Biochemist: What is the target, and where does the binder sit?

Structural biologist: It is a mobile element protein from Planctomycetia, possibly just one domain. An antibody Fv is modelled against a largely helical patch mixing charged and aromatic side chains. Every structure and outcome here reflects a prediction model's judgment, not an experiment.

Biochemist: The target reads: MTAAAFYKLVLALWGEEWRPELRKLLEAHGHSYSRQSVWNWKAGKSPVPDPVAFILEAERKRRKEVSQSPDSTHQPRKEAP

The starting Fv, numbered sequentially along each chain, reads: VH: QVQLQQPGTDLVKPGASVKLSCKASGYTFTDYDMHWVKQRPGQGLEWIGNIDPYNGNTNQNEKFKNKATLTVDKSSSTAYMHLSSLTSEDSAVYYCAIEKNEYLYWGQGTTLTVSS VL: DIVMTQSQKFMSTSVGDRVSVTCKASQNVQSFLAWYQQKPGQSPKALIYSASKRASGVPDRFTGSGSGTDFTLTISDVQSEDLTEYFCEQRYDPRFTFGGGTKLEIK

Predicted complex (target, then binder):
């Protein structure tokens, strides 16, 4: 996962609140990273760890599945091609 | 909406110490680092350091290592900066700020005057 | 430390003009640069982040450009309230550093 992809994804998931929300998500999966480490991922100074990339992609998929619940099948996706 | 409340002014004598406060509201206090910045007329803005209110960890500009001590009180959502051994060089406006959305949200600033 | 330089401390302009404020970083900061406006007796207010993105509520007449080491804040159609001071800030290194400031004055 590139720094640009990481940043685009966290903004898509949480907008302005992405830093504390990412911390909460990672801690719920048993990972504790300093704010410096997160800063370095966004800046491209250090690569995004594979566990972090996996957790983020899983959260993105989970949110798509929830937003597409059977009760909401008549709602078109906002970003349909 | 982020609000950072700082006392407007403080007047102190050389050699004394002072504890500057920054009371936060409109967000979860432990979610963002609190930064402190010094501004003197004609000398611009200097980053002093930051504190993570979640765990109390600090990073400081080496220039201020022995001048400033950063602390927080989670129960009151208040950050503190203790300045020691004050001299006229410490006369400045001191801002607290949080980093959110790739830029700083600033407090009102405290004007500190160190005068004999 | 990353040194941020605003080579012009004062610039003269008129209401309705287009003016550009420059900022140079001592090393590559990519696009991790913000611009702040500071009116006399007030705290700084964010205008631009990530070199070119407007902060919430900032009018379209403020635009940012550049990457790497050379950055520009452009004010189109200068208003009287814009005649104040502007600072750049690098955010590539979490030990933030600021430009010395540029004060826009009436011509």
């Amino acid at each position: 996962m590139t720094a640009a992809a990481f940043y685009k994804l966290v903004l898509a998931l949480w907008g302005e609140e992405w830093r504390p929300e990412l911390r909460k998500l990672l801690e719920a999966h048993g990972h504790s990273y300093s704010r410096q480490s997160v800063w370095n991922w966004k800046a491209g100074k250090s690569p995004v760890p594979d566990p972090v990339a996996f957790i983020l992609e899983a959260e993105r998929k989970r949110r798509k599945e929830v937003s597409q619940s059977p009760d909401s099948t008549h709602q078109p996706r906002k970003e349909a091609p | 909406q982020v609000q950072l409340q700082q006392p407007g002014t403080d007047l102190v004598k050389p050699g004394a110490s002072v504890k500057l406060s920054c009371k936060a509201s409109g967000y979860t206090f432990t979610d963002y680092d609190m930064h402190w910045v010094k501004q003197r007329p004609g000398q611009g803005l200097e980053w002093i350091g930051n504190i993570d209110p979640y765990n109390g960890n600090t990073n400081q500009n080496e220039k201020f290592k022995n001048k400033a001590t950063l602390t927080v009180d989670k129960s009151s959502s208040t950050a503190y900066m203790h300045l020691s051994s004050l001299t006229s060089e410490d006369s400045a406006v001191y801002y607290c700020a949080i980093e959110k959305n790739e830029y700083l949200y600033w407090g009102q600033g405290t004007t500190l005057t160190v005068s004999s | 430390d990353i040194v941020m330089t605003q080579s012009q401390k004062f610039m003269s302009t008129s209401v309705g003009d287009r003016v550009s404020v420059t900022c140079k970083a001592s090393q590559n900061v990519q696009s991790f640069l913000a611009w702040y406006q500071q009116k006399p007796g007030q705290s700084p207010k964010a205008l631009i982040y990530s070199a070119s993105k407007r902060a919430s509520g900032v009018p379209d007449r403020f635009t940012g450009s550049g990457s790497g080491t050379d950055f520009t804040l452009t004010i189109s159609d200068v208003q009287s309230e814009d005649l104040t001071e502007y600072f750049c800030e690098q955010r590539y290194d979490p030990r933030f550093t600021f430009g010395g400031g540029t004060k826009l004055e009436i011509k």

What happens when light-chain Leu33, in CDR-L1, goes to Val?

Structural biologist: Leu33 has no steady target contact, and the mutation is predicted to be harmless. Val makes none either, and the template stays.

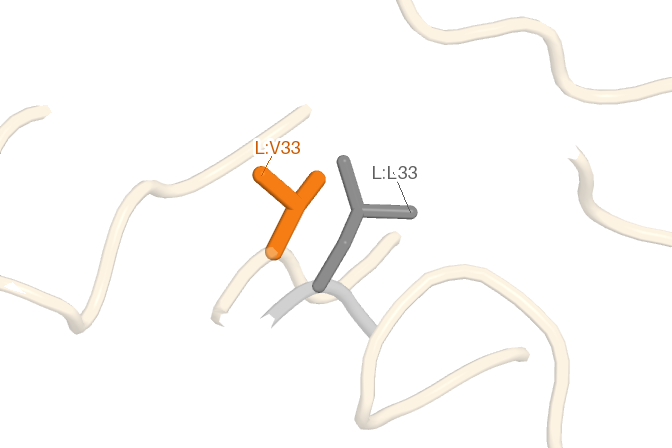
Light-chain Leu33 to Val has no target residue near enough to show; close-ups use gray for old side chains, orange for new and blue for the target. Throughout, dashed lines are the polar contacts of just the one model drawn; the description keeps to bonds found in a majority of the models.

Biochemist: And heavy-chain Tyr105 to Ala, in CDR-H3?

Structural biologist: Tyr105 has no lasting hold on the target. The variant is level with the template by the score and is not kept. Ala makes no contact either, so the ring seems dispensable.

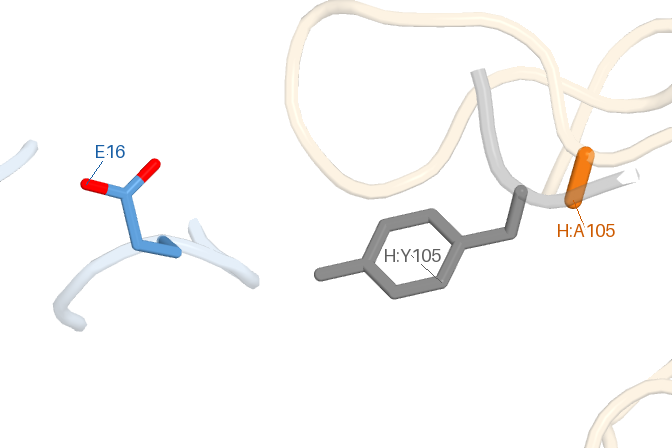
Heavy-chain Tyr105 to Ala, with target Glu16.

Biochemist: What about heavy-chain Glu102 to Ala, in the same loop?

Structural biologist: Glu102 lies against target Tyr7 and forms salt bridges with Arg19 and Lys42. The variant underperforms badly in silico. The model cannot place it reliably, probably because a methyl group cannot replace those charge pairs.

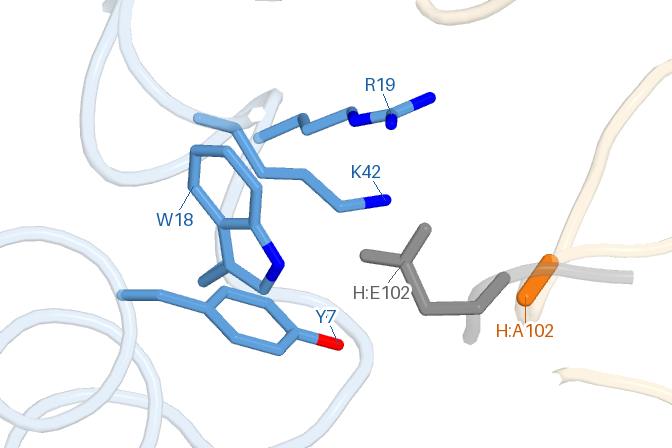
Heavy-chain Glu102 to Ala, with target Tyr7, Trp18, Arg19 and Lys42.

Biochemist: Suppose heavy-chain Asp31 goes to Ile and Asp33 to Leu, in CDR-H1.

Structural biologist: Asp31 rests on target Pro20 and hydrogen-bonds to Arg35 through its backbone, while Asp33 salt-bridges Arg35. The pair is predicted to be very harmful. No dependable pose emerges. Removing acids beside an arginine is a plausible cause, though this step cannot divide the blame.

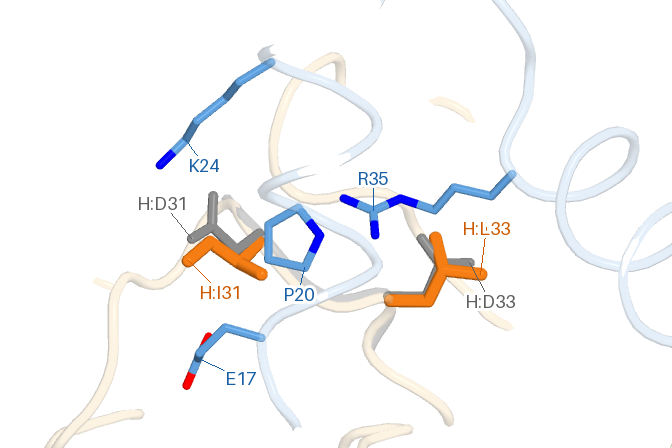
Heavy-chain Asp31 to Ile and Asp33 to Leu, laid onto the template's pose, with target Pro20 and Arg35.

Biochemist: How does heavy-chain Glu99 to Val fare, in CDR-H3?

Structural biologist: Glu99 pairs with target Arg19 and leans on Trp39. Val is far inferior by the score. Its placement is uncertain, but a short, uncharged branch presumably leaves Arg19 without an important partner.

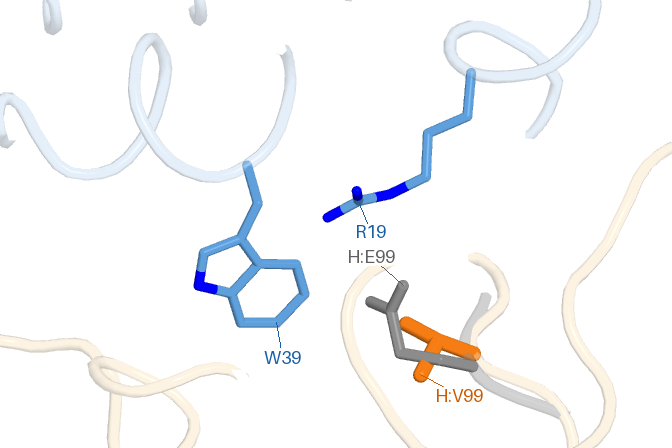
Heavy-chain Glu99 to Val, laid onto the template's pose, with target Arg19 and Trp39.

Biochemist: And heavy-chain Asn101 to Ser?

Structural biologist: Asn101 sits against target Glu16. Ser outperforms it in silico and enters the template. It keeps that contact and adds a hydrogen bond to Glu16, which a small hydroxyl side chain may be better placed to make.

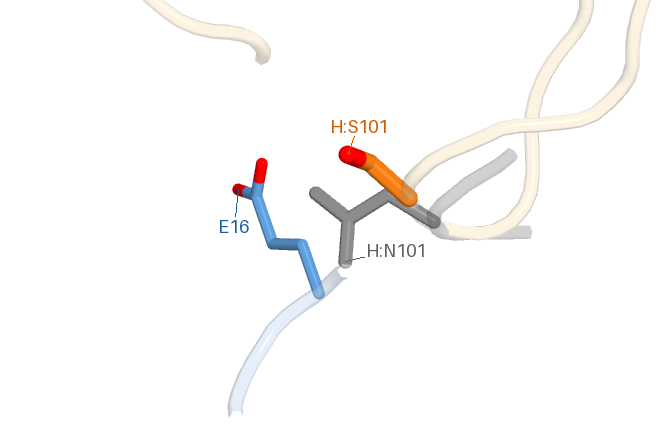
Heavy-chain Asn101 to Ser, with target Glu16.

Biochemist: What does light-chain Ala55 to Gln do, in CDR-L2?

Structural biologist: Ala55 makes no regular target contact. The mutation is predicted to be helpful and is carried forward. Gln only grazes target Glu16, but heavy-chain Ser101 gains hydrogen bonds to the backbones of target Glu16 and Trp18. The benefit may be indirect, through a repositioned CDR-H3, although heavy-chain Glu102 loses its bridge to Arg19.

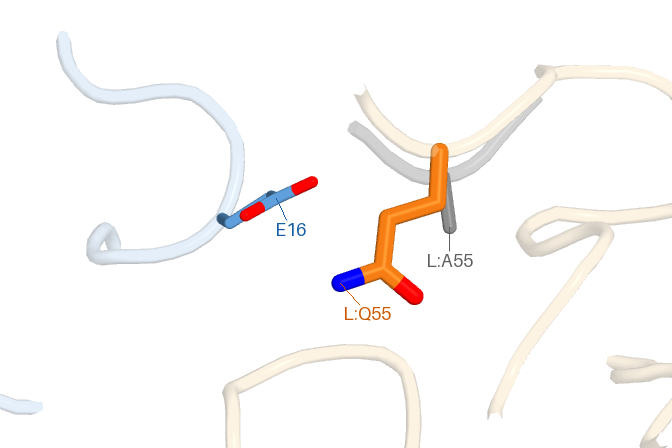
Light-chain Ala55 to Gln, with the old binder laid onto the new pose, beside target Glu16.

Biochemist: And light-chain Phe96 to Leu, in CDR-L3?

Structural biologist: Phe96 presses against target Trp39. The two versions tie in silico, so Phe stays. Leu covers the same tryptophan, suggesting that hydrophobic bulk suffices.

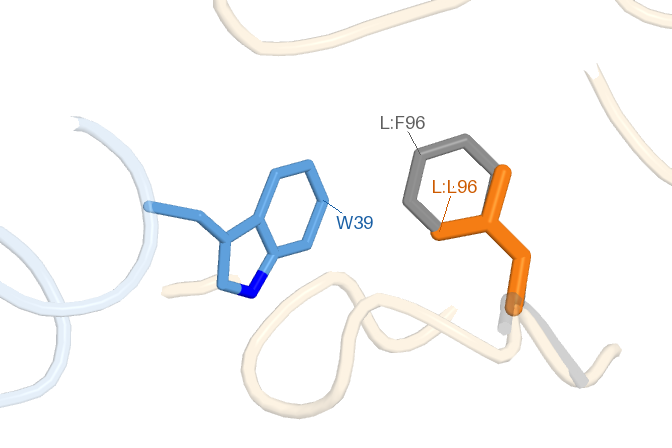
Light-chain Phe96 to Leu, with target Trp39.

Biochemist: Take heavy-chain Ser101 back to Asn, with light-chain Phe32 to Tyr.

Structural biologist: Ser101 hydrogen-bonds to the target backbone at Glu16, Trp18 and Arg19, and Phe32 lies against Tyr7 and Lys42. The combination is inferior by the score. Asn merely rests on Glu16, while Tyr bonds to the Lys42 backbone but leaves Tyr7. Losing serine's bonds fits the earlier comparison, though Tyr may contribute.

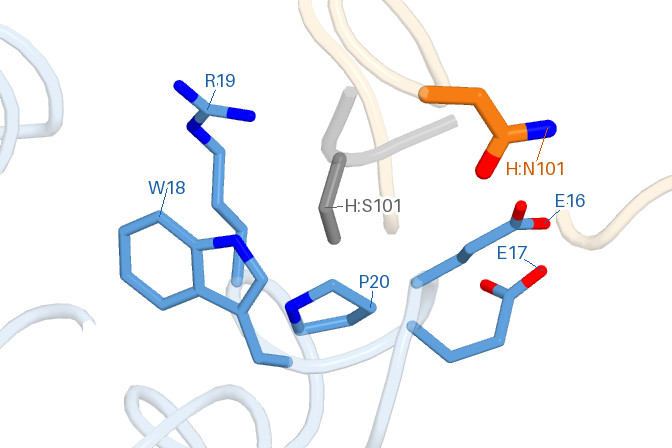
Heavy-chain Ser101 to Asn, with target Glu16, Trp18 and Arg19.

Biochemist: What about heavy-chain Glu102 to Ile?

Structural biologist: Here Glu102 hydrogen-bonds to target Tyr7 and Trp18 and pairs with Lys42. Ile is predicted to be severely harmful. It only brushes Tyr7 and Leu11, so hydrocarbon apparently cannot stand in for the carboxylate.

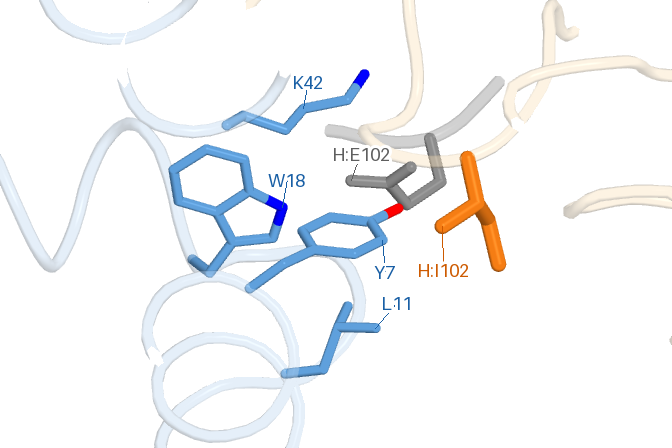
Heavy-chain Glu102 to Ile, with target Tyr7, Leu11, Trp18 and Lys42.

Biochemist: And heavy-chain Asn57 to Glu, in CDR-H2, with heavy-chain Tyr103 to Arg, in CDR-H3?

Structural biologist: Asn57 has no stable contact, while Tyr103 rests on and hydrogen-bonds to target Glu16. This variant is superior by the score and becomes the template. Arg103 salt-bridges Glu16, and Glu57 skims target Ser34 and Arg35. Light-chain Tyr49 gains a bond to Glu16, while heavy-chain Ser101 loses backbone bonds. Better charge matching is a likely reason, but neither mutation can take sole credit.

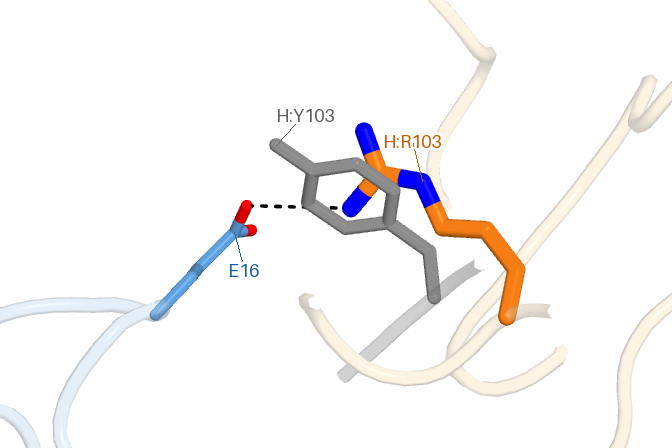
Heavy-chain Tyr103 to Arg, with target Glu16.

Biochemist: How about heavy-chain Glu102 to Asp?

Structural biologist: Glu102 now bonds to target Tyr7 and bridges to Lys42. Asp underperforms by a wide margin in silico. It keeps both interactions, so these do not explain the drop. Perhaps the shorter reach shifts the neighbors, since light-chain Phe32 leaves target Tyr7 and light-chain Tyr49 leaves Glu16.

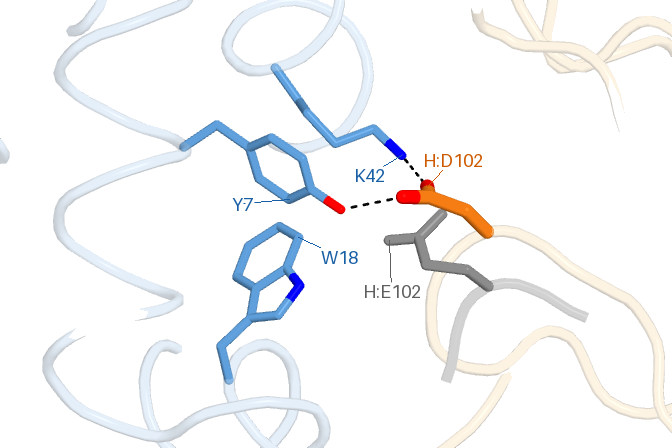
Heavy-chain Glu102 to Asp, with target Tyr7, Trp18 and Lys42.

Biochemist: Consider heavy-chain Ser101 to Tyr with light-chain Asp93 to Glu, in CDR-L3.

Structural biologist: Ser101 lightly touches target Glu16 and Glu17, and Asp93 pairs with Lys45. Together the mutations are predicted to be very harmful. Tyr lies on both glutamates and bonds to Glu17, and Glu93 retains the Lys45 bridge, but heavy-chain Lys100 loses its bridge to Glu17. The ring may displace it, though neither mutation is isolated.

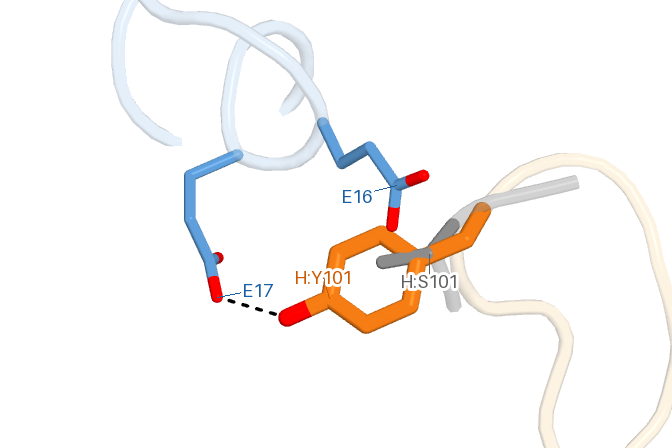
Heavy-chain Ser101 to Tyr, with target Glu16 and Glu17.

Biochemist: And heavy-chain Thr28 to Lys, in CDR-H1?

Structural biologist: Thr28 does not engage the target. The mutation is predicted to be harmless but is not adopted. Lys finds no partner either.

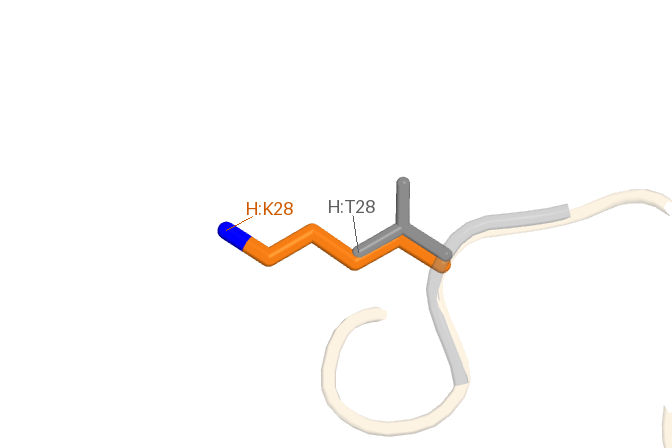
Heavy-chain Thr28 to Lys, with no target residue close enough to draw.

Biochemist: What if heavy-chain Glu102 goes to Asp and Arg103 back to Tyr?

Structural biologist: Glu102 holds target Tyr7 and Lys42, and Arg103 pairs with Glu16. The result is far inferior by the score. Asp keeps those partners and adds Arg19, while Tyr trades the Glu16 salt bridge for a hydrogen bond. The contacts alone do not account for it, but Asp102 by itself already carries a large penalty.

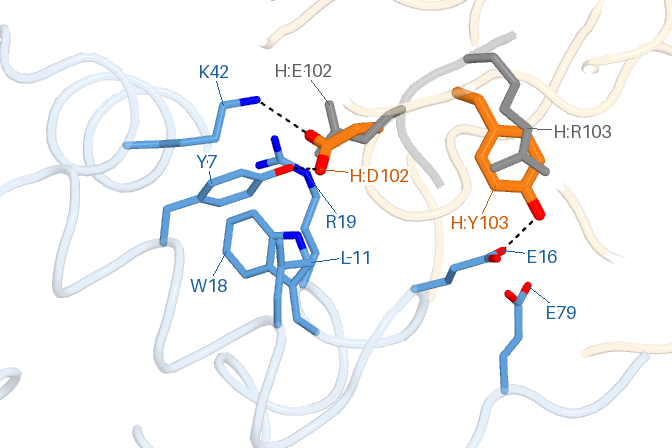
Heavy-chain Glu102 to Asp and Arg103 to Tyr, with target Tyr7, Glu16, Arg19 and Lys42.

Biochemist: And heavy-chain Arg103 to Phe?

Structural biologist: Arg103 supplies that salt bridge to target Glu16. Phe underperforms sharply in silico. It makes no steady contact, and heavy-chain Glu102 loses target Lys42. Unlike Arg or Tyr, Phe has no side-chain hydrogen-bond donor for Glu16, which probably matters.

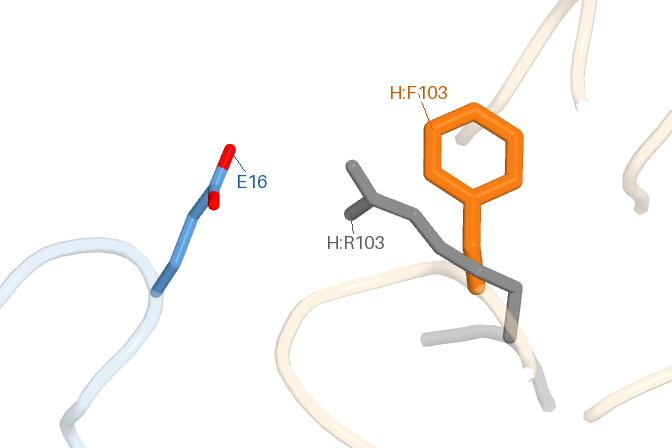
Heavy-chain Arg103 to Phe, with target Glu16.

Biochemist: What about heavy-chain Asp31 to Val?

Structural biologist: Asp31 touches target Pro20, and its backbone bonds to Arg35. Val is predicted to be strongly harmful. It stays on Pro20, but the Arg35 bond disappears and heavy-chain Tyr32 slips off Pro20. An acid may suit these basic surroundings better, consistent with the variant containing Ile31.

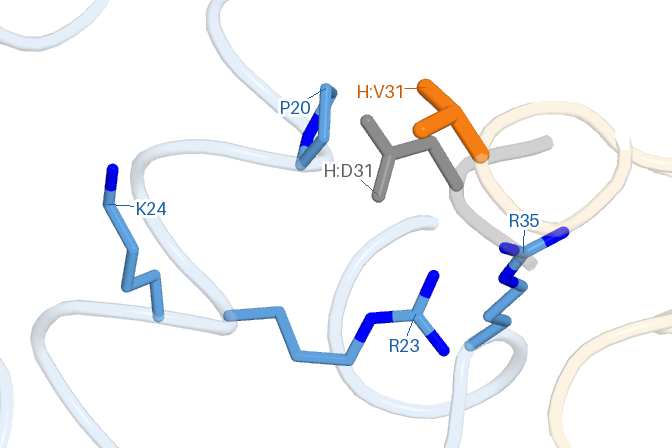
Heavy-chain Asp31 to Val, with target Pro20, Arg23, Lys24 and Arg35.

Biochemist: And heavy-chain Tyr54 to Lys, in CDR-H2?

Structural biologist: Tyr54 lies against target Arg23 and Glu27, hydrogen-bonding to the latter. Lys is superior by the score and joins the template. It forms a salt bridge with Glu27, which seems to outweigh having a like charge near Arg23.

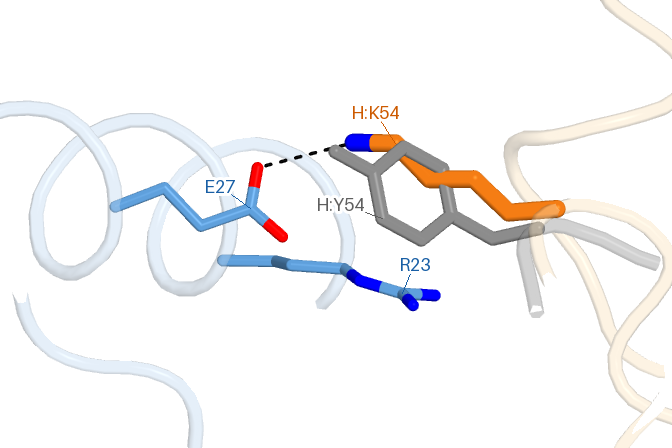
Heavy-chain Tyr54 to Lys, with target Arg23 and Glu27.

Biochemist: Which design comes out best overall?

Structural biologist: That one, combining heavy-chain Lys54, Glu57, Ser101 and Arg103 with light-chain Gln55. It far outperforms the start in silico, with a confidently predicted interface.

Its sequences are: VH: QVQLQQPGTDLVKPGASVKLSCKASGYTFTDYDMHWVKQRPGQGLEWIGNIDPKNGETNQNEKFKNKATLTVDKSSSTAYMHLSSLTSEDSAVYYCAIEKSERLYWGQGTTLTVSS VL: DIVMTQSQKFMSTSVGDRVSVTCKASQNVQSFLAWYQQKPGQSPKALIYSASKRQSGVPDRFTGSGSGTDFTLTISDVQSEDLTEYFCEQRYDPRFTFGGGTKLEIK

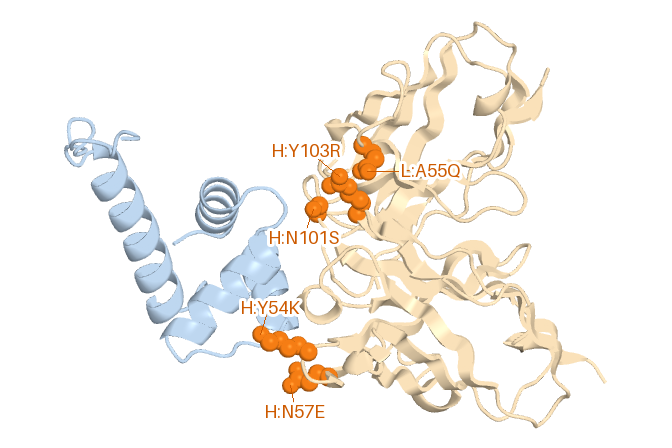
The final complex, with the target pale blue, the binder pale orange and side chains that differ from the start as orange spheres.

Biochemist: So what does this target want from a binder?

Structural biologist: The predictions favor matched charges of the right length. On the heavy chain, that means Glu99 for target Arg19, Glu102 for Tyr7 and Lys42, and Asp33 and Asp52 for Arg35 and Arg23, with Asp31 kept beside Pro20. The target's Glu16, Glu17 and Glu27 are met by heavy-chain Arg103, Lys100 and Lys54, and small, polar Ser suits position 101.

The light chain supplies hydrophobic cover, with Phe or Leu at 96 on target Trp39 and Phe32 on Tyr7 and Lys42, while Gln55 seems to help indirectly. The predictions argue against hydrophobic replacements at heavy-chain 31, 99, 102 and 103, probably against bulk at 101, and against shortening Glu102 even when its charge is kept.